# Minibinder mutations against a polyhydroxyalkanoic acid system protein

A leucine in a greasy loop was the most distinctive residue of this site, approached by polar and aromatic binder side chains alike. The target was a polyhydroxyalkanoic acid system protein from Cellvibrionaceae, and the binder an 87-residue helical miniprotein. All structures and changes in binding came from computation, not measurement.

Target sequence: MKEVRVRRQHQLGQQACLEIADKITDGLINRIGGSKSVDGNTIHYKHISGSKGELVATDSALEINVKLGLLVRSLGKTIEQEINEACDKHLG

Starting binder: SDEILERLERLERRLGSVEVRDQLRSYRNILEAQALKAQGEKPKPKKAKGEEAENRYLLEIMQNWSPAQQAEFRSFLLKFVEWAEQQ

This is the structural model for those sequences.
Amino acid sequence: MKEVRVRRQHQLGQQACLEIADKITDGLINRIGGSKSVDGNTIHYKHISGSKGELVATDSALEINVKLGLLVRSLGKTIEQEINEACDKHLG
Amino acid sequence: SDEILERLERLERRLGSVEVRDQLRSYRNILEAQALKAQGEKPKPKKAKGEEAENRYLLEIMQNWSPAQQAEFRSFLLKFVEWAEQQ
Repeated sequence: MKEVRVRRQHQLGQQACLEIADKITDGLINRIGGSKSVDGNTIHYKHISGSKGELVATDSALEINVKLGLLVRSLGKTIEQEINEACDKHLG
Repeated sequence: SDEILERLERLERRLGSVEVRDQLRSYRNILEAQALKAQGEKPKPKKAKGEEAENRYLLEIMQNWSPAQQAEFRSFLLKFVEWAEQQ
């Protein structure tokens, strides 16, 4: 599995979604490291594993795409589960 | 003396998920290769069907890491092991 894609619908609006995406990304950085940069309504995430993430906040959805690095290539299903759990925690 | 290696080995035996066990084995192989490199020895590929090419490729990538990148990888592994021990 080279890529994980998660889309979660919400009724919160873009700004609230972006704040949640920022919290999700900060939690990930605290948990396993990495760095982020924010570009409008998109948060970019990079990790030493070679993984790159993109969290796009819209008025009605949070769209998360992660291209898995080689050091975590075998963990696709596990990473997808962790992303869904983070979305459950923050989006309800 | 390498506590992370021991924890990875115990997790590999305990955990039922093939996906996570395969990843734990790859991490252990990388750490063992780093230890051999620090002693001036050249690591040998592990004998594993299907996974041998992947492990060799990971070892080649690791050989190009700076000491800071290697330390960052070990920090990642500690956090990963702590997570896995709670599963």

The leucine was the target's L71, in a loop running from L70 to L75. Binder helix 2 hydrogen-bonded to this loop, helix 3 lay against its start, and helix 4 also reached the target's R31, I32, H47, I48, T78 and E82. Every mutation was in the binder, and each mutant was built from and compared with the best design so far, called the reference.

## E to H at position 19

Binder E19 packed against the target's S74, L75 and K77, and hydrogen-bonded to T78 and the backbone of G76, K77 and T78. Introduced into the reference, E to H produced a predicted loss in binding.

The mutant had no reliable pose and was dropped. A carboxylate suits the free backbone NH groups at the start of a helix, and histidine probably could not take over that capping role.

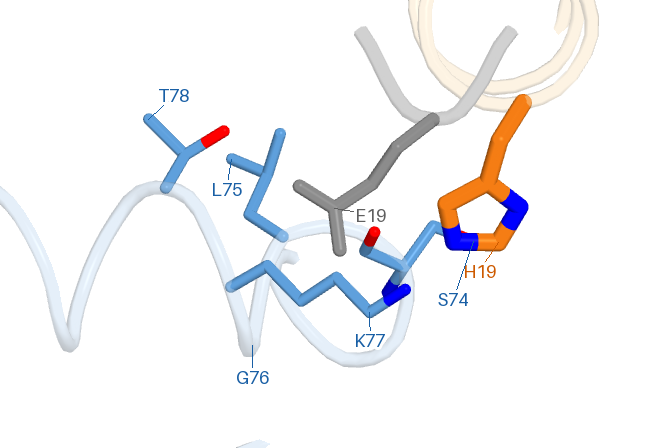
E to H at position 19, laid onto the earlier pose near target S74 to T78, with the old side chain gray, the new one orange and target residues blue. Only one of the repeated predictions is pictured each time, with dashes for its possible hydrogen bonds; the text counts only contacts that most of the models share.

## K to I at position 37

Binder K37, in helix 2, had no lasting contact with the target. With K to I, the binder was expected to bind more avidly, and this became the reference.

I37 made no steady contact either, but binder Q23 and N55 gained hydrogen bonds to the target's R73, Q23 through the backbone. Any benefit was presumably indirect.

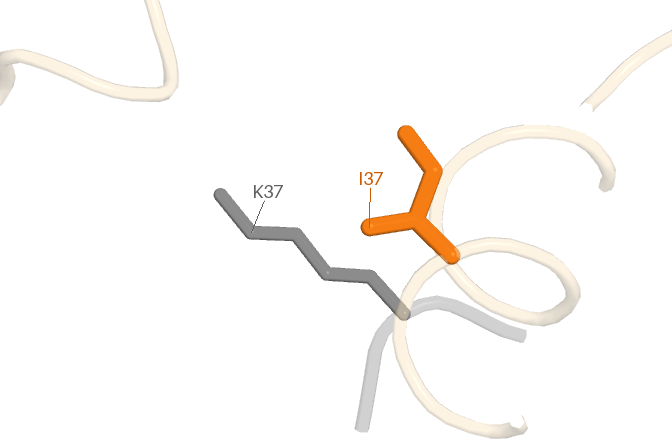
K to I at position 37, with no target residue close enough to draw.

## E to D at position 72 and F to L at position 76

In helix 4, binder E72 lay against the target's I48, and binder F76 against I32 and H47. According to the prediction, this mutant bound far worse than the reference.

It could not be placed with confidence and was discarded. Aspartate is shorter than glutamate and less suited to a helix, and leucine differs in shape from a flat ring, but the two effects could not be separated.

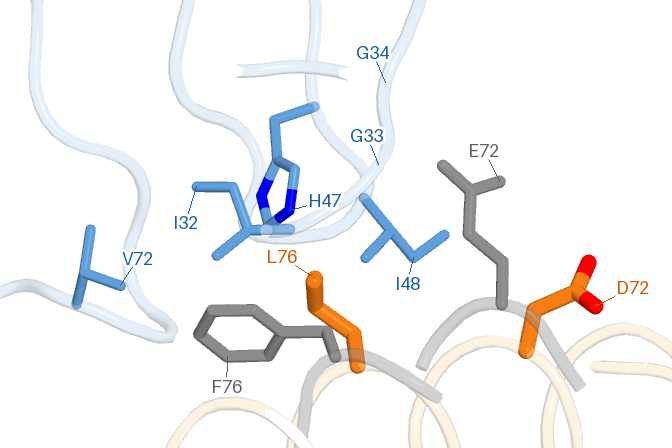
E to D at position 72 and F to L at position 76, laid onto the earlier pose near target I32, H47 and I48.

## Q to R at position 39

Binder Q39, in helix 2, made no steady target contact. The short version for Q to R: likely no change in predicted binding.

R39 also stayed clear of the target, so its charge apparently had nothing to act on. The reference stood.

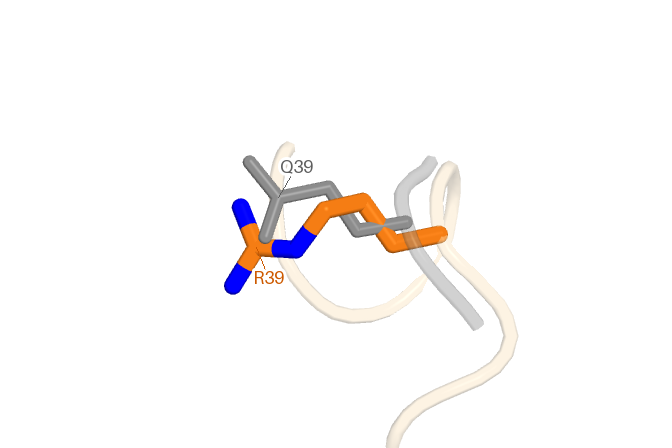
Q to R at position 39, with no target residue in range.

## L to A at position 24, S to K at position 26 and Y to D at position 57

Binder L24 had no stable target contact, S26 hydrogen-bonded to the target's R73, and Y57 rested on the target's L70. The mutant's computed affinity probably rose above the reference's, and all three mutations were kept.

Binder K26 hydrogen-bonded to the target's S74, while A24 and D57 made no steady contact. Binder D22 also began packing against and hydrogen-bonding to S74, and N55 lost its bond to R73. Better engagement of S74 may have helped, though no single mutation could be credited.

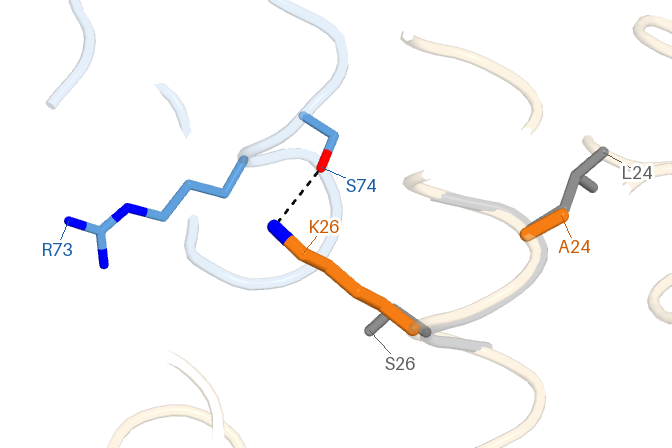
S to K at position 26 and L to A at position 24, with target R73 and S74.

## D to S at position 22, F to G at position 76 and F to L at position 80

Binder D22 held the target's S74, binder F76 lay against H47 and V72, and F80 against L75. Compared with the reference, this set was predicted to reduce affinity sharply.

No dependable pose emerged, and it was dropped. Losing two rings and putting a flexible glycine in helix 4 were both plausible causes.

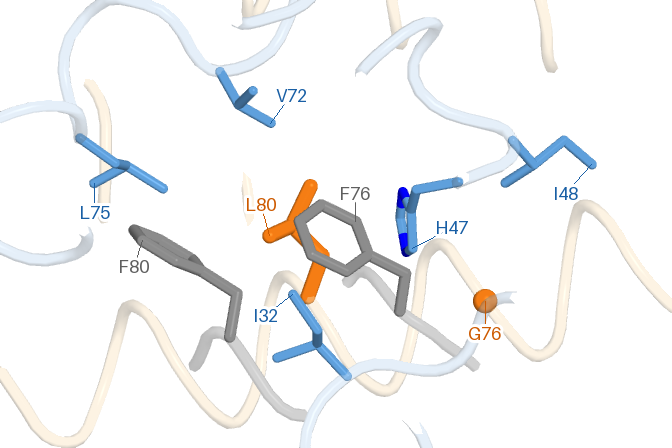
F to G at position 76 and F to L at position 80, with target H47, V72 and L75.

## F to A at position 76

Binder F76 packed against the target's H47 and V72. Introduced into the reference, F to A produced no net change in predicted binding and was not adopted.

A76 only grazed the target's I32, G33, H47 and I48. Binder K26 gained contacts with L71 and the L70 backbone, and W83 with R31, while D22 left S74 and Q23 left V72. The ring seemed dispensable, perhaps because alanine preserved the helix while other contacts compensated.

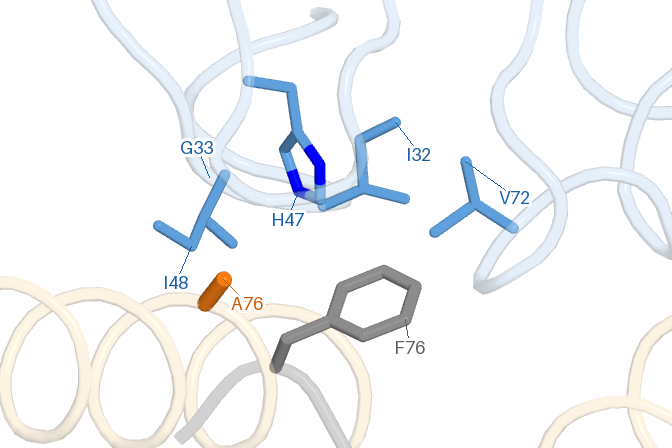
F to A at position 76, with target I32, H47, I48 and V72.

## N to L at position 55

Binder N55, in helix 3, no longer had a steady target contact. With N to L, the modelled binder may well have bound more avidly, and it became the reference.

L55 made no lasting contact, so the interface did not explain the gain. Leucine favors helices more than asparagine does and may have steadied the fold.

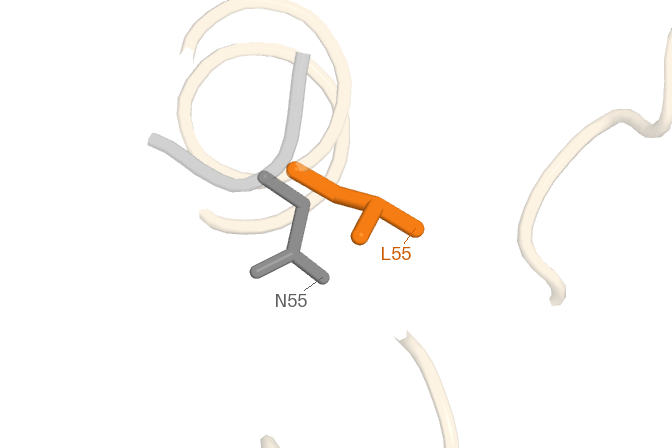
N to L at position 55, with no target residue near enough to show.

## F to L at position 80

Binder F80 packed against the target's L75. According to the prediction, the F to L mutant bound far worse than the reference and was set aside.

L80 hardly reached L75, and binder D22 and Q23 lost their contacts with the target's S74 and V72, respectively. Being hydrophobic was apparently not enough without the ring's reach. This mutation may also have accounted for the loss in the earlier triple mutant that contained it.

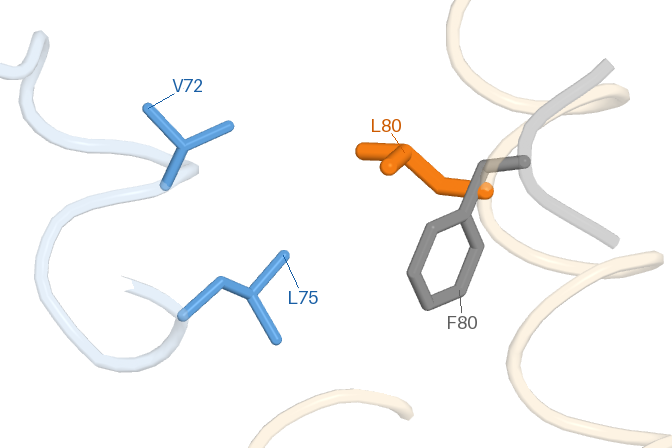
F to L at position 80, with target V72 and L75.

## K to P at position 47 and L to S at position 58

Binder K47 sat in a loop without steady target contact, and binder L58 lay against the target's L70 and L71. The short version for this pair: likely better binding, as computed. Both were carried forward.

P47 stayed off the target, and S58 only brushed the two leucines. Binder E54 now packed against L70 and binder F73 against I48, while D22 released S74. Proline may have stiffened the loop, or serine let the helices settle differently; neither was tested alone.

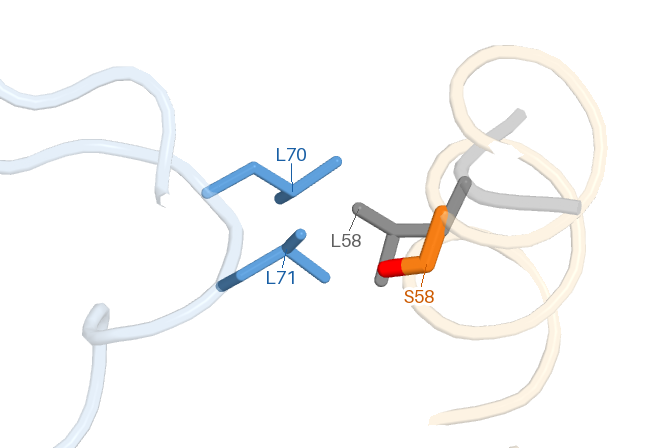
L to S at position 58, with target L70 and L71.

## Q to S at position 69

Binder Q69, in helix 4, rested against the target's I48. The Q to S mutant's predicted affinity stayed about level with the reference, which was retained.

The shorter S69 scarcely touched I48, suggesting that this contact contributed little.

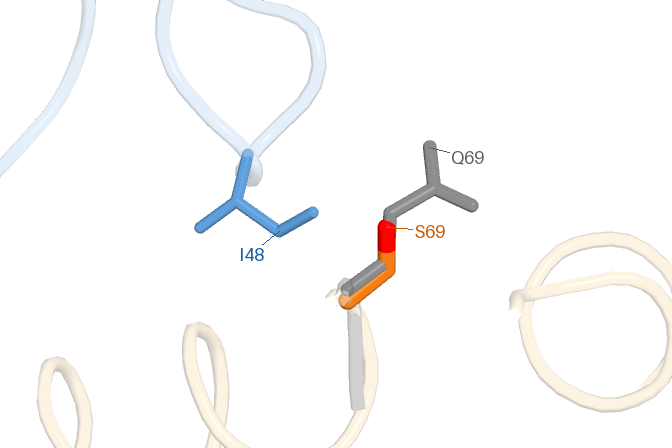
Q to S at position 69, with target I48.

## I to M at position 61 and K to R at position 79

Binder I61 just grazed the target's L70, and K79 did the same to R31 and I32. Compared with the reference, the pair was predicted to preserve affinity, and it was not kept.

M61 packed against the target's L70 and L71, while R79 only brushed R31. Extra cover on these leucines seemed to add little, unless the arginine offset it.

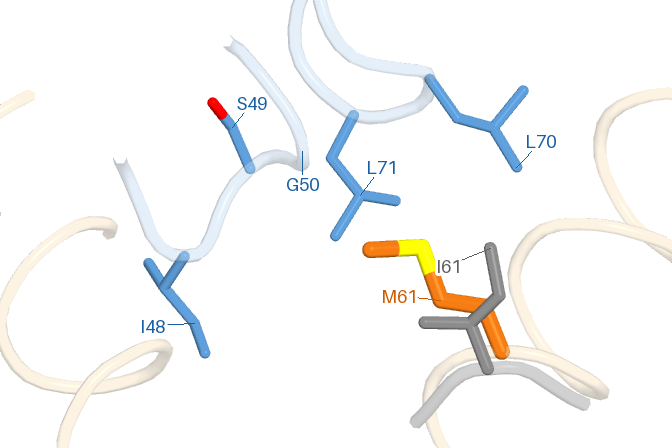
I to M at position 61, with target I48, L70 and L71.

## Y to I at position 27 and F to H at position 76

Binder Y27 packed against the target's L71 and hydrogen-bonded to its backbone. Binder F76 touched I32, H47 and V72. Introduced into the reference, the pair produced a large predicted loss in binding and was dropped.

I27 kept the packing but had no hydroxyl for the hydrogen bond. H76 lay against the target's G33 and H47 and hydrogen-bonded to H47. Binder Q23 gained contacts with L71 and the L70 backbone, and E54 traded L70 for a salt bridge with the target's R73. Binder W65 left L71, and F73 left I48. Since alanine had been tolerated at 76, losing that ring was an unlikely sole cause; the missing tyrosine or the polar histidine could have been responsible.

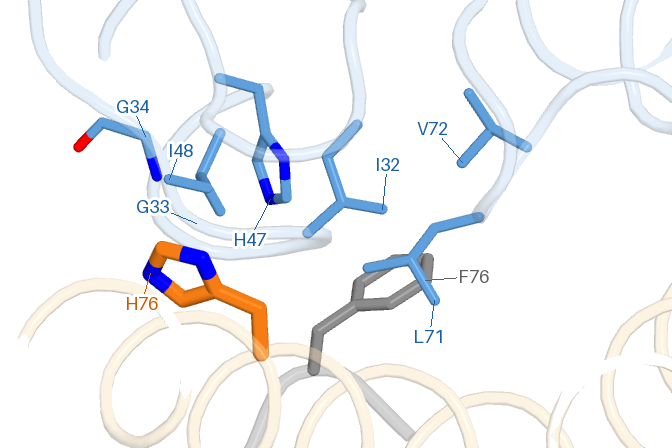
F to H at position 76, with target I32, G33, H47 and V72.

## Q to V at position 69, E to V at position 72 and F to N at position 76

Binder Q69 and E72 both lay against the target's I48, and binder F76 against I32, H47 and V72. With these mutations, the binder was expected to bind far less avidly.

Its pose was too uncertain to read, and the reference stood. Valine and asparagine are both poor helix formers, so together the mutations may have unsettled helix 4.

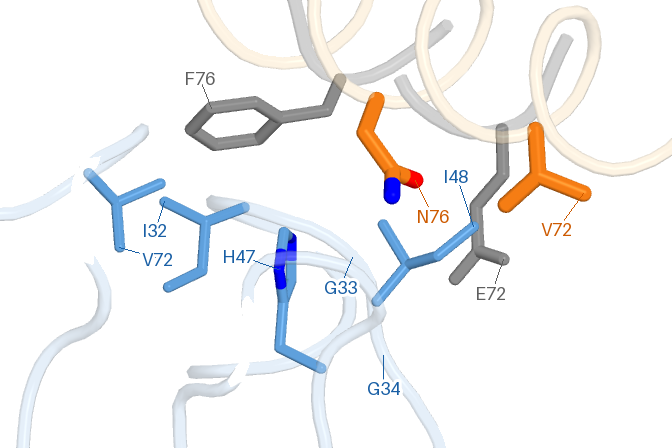
E to V at position 72 and F to N at position 76, with target I32, H47 and I48.

## Q to M at position 69

Binder Q69 packed against the target's I48. According to the prediction, the Q to M mutant bound no differently from the reference, and it was not adopted.

M69 kept the contact. As with serine, the result suggested a permissive position where size and polarity mattered little.

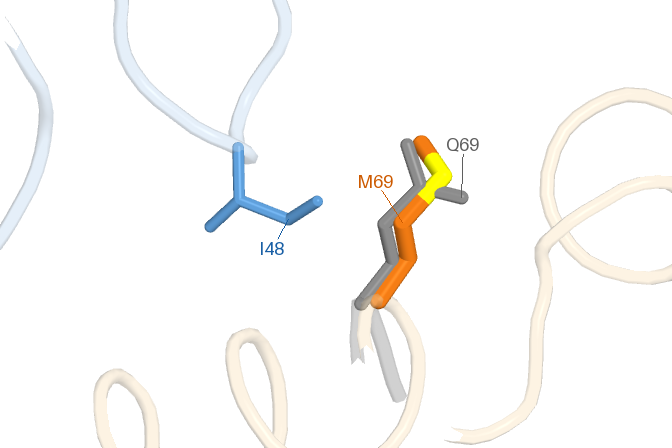
Q to M at position 69, with target I48.

## E to F at position 54

Binder E54, in helix 3, lay against the target's L70. The short version for E to F: likely worse predicted binding, so the reference remained.

F54 packed against both L70 and L71, but binder Q23 lost its hydrogen bond to the backbone of the target's R73. The ring may have nudged the loop, and it also removed a negative charge near that arginine.

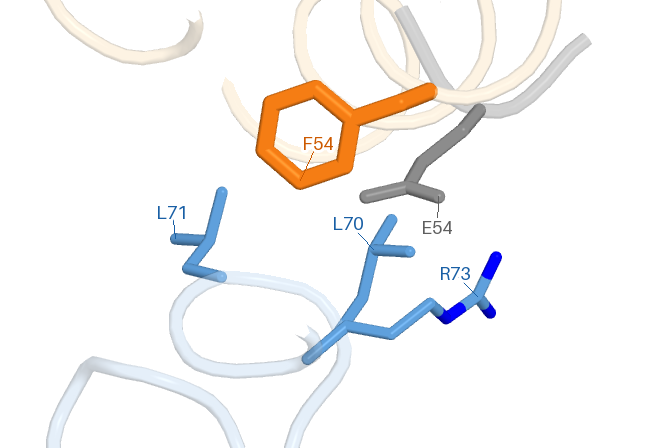
E to F at position 54, with target L70, L71 and R73.

## E to I at position 72

Binder E72 rested against the target's I48. The E to I mutant's computed affinity probably stayed level with the reference's, and it was not kept.

Binder I72 packed against I48 too, suggesting that the contact needed only a stretch of aliphatic side chain and no charge.

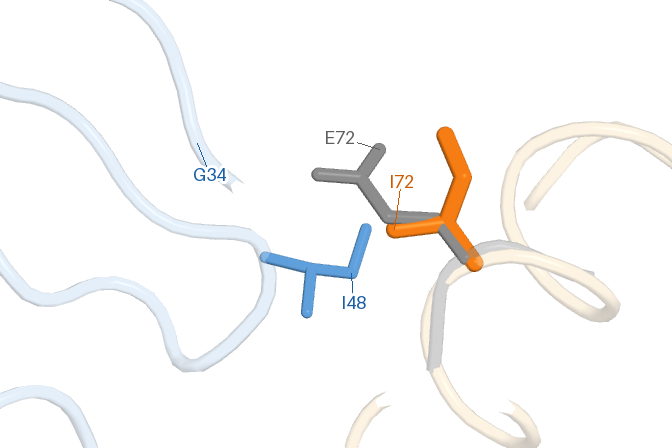
E to I at position 72, with target G34 and I48.

## The final design and what the target favors

The best design was the reference reached with K to P at position 47 and L to S at position 58. It also carried A24, K26, I37, L55 and D57. It had a confidently modelled interface and was predicted to bind far better than the start.

Final binder: SDEILERLERLERRLGSVEVRDQARKYRNILEAQALIAQGEKPKPKPAKGEEAELRDSLEIMQNWSPAQQAEFRSFLLKFVEWAEQQ

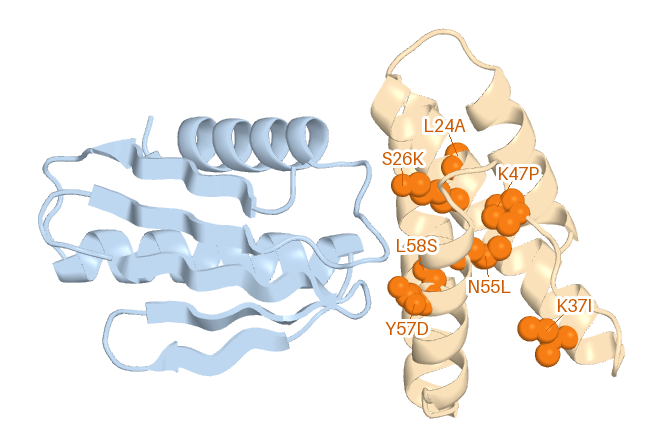
The final complex, with the target pale blue, the binder pale orange and side chains that differ from the start as orange spheres.

The predictions favored a binder that hydrogen-bonded to the target's exposed backbone and covered its loop leucines with aromatic rings. The clearest preferences were glutamate at binder position 19, capping the target's helix at K77 and T78, and phenylalanine at 80, reaching L75. Binder Q23 bonded to the backbone of the target's L71, R73 and S74, and K26 to S74, while Y27, W65 and F73 surrounded L71 and W83 lay against T78 and E82. None of those was tested alone.

The side facing the target's I32, H47 and I48 was more forgiving, accepting serine or methionine at binder position 69, isoleucine at 72 and alanine at 76. The predictions argued against histidine at 19, leucine at 80, phenylalanine at 54, and combining a change at 76 with others in helix 4 or with the loss of Y27. Added hydrophobic contact brought no reliable benefit, and every predicted gain included a mutation away from direct target contact, so the binder's own fold probably mattered as well.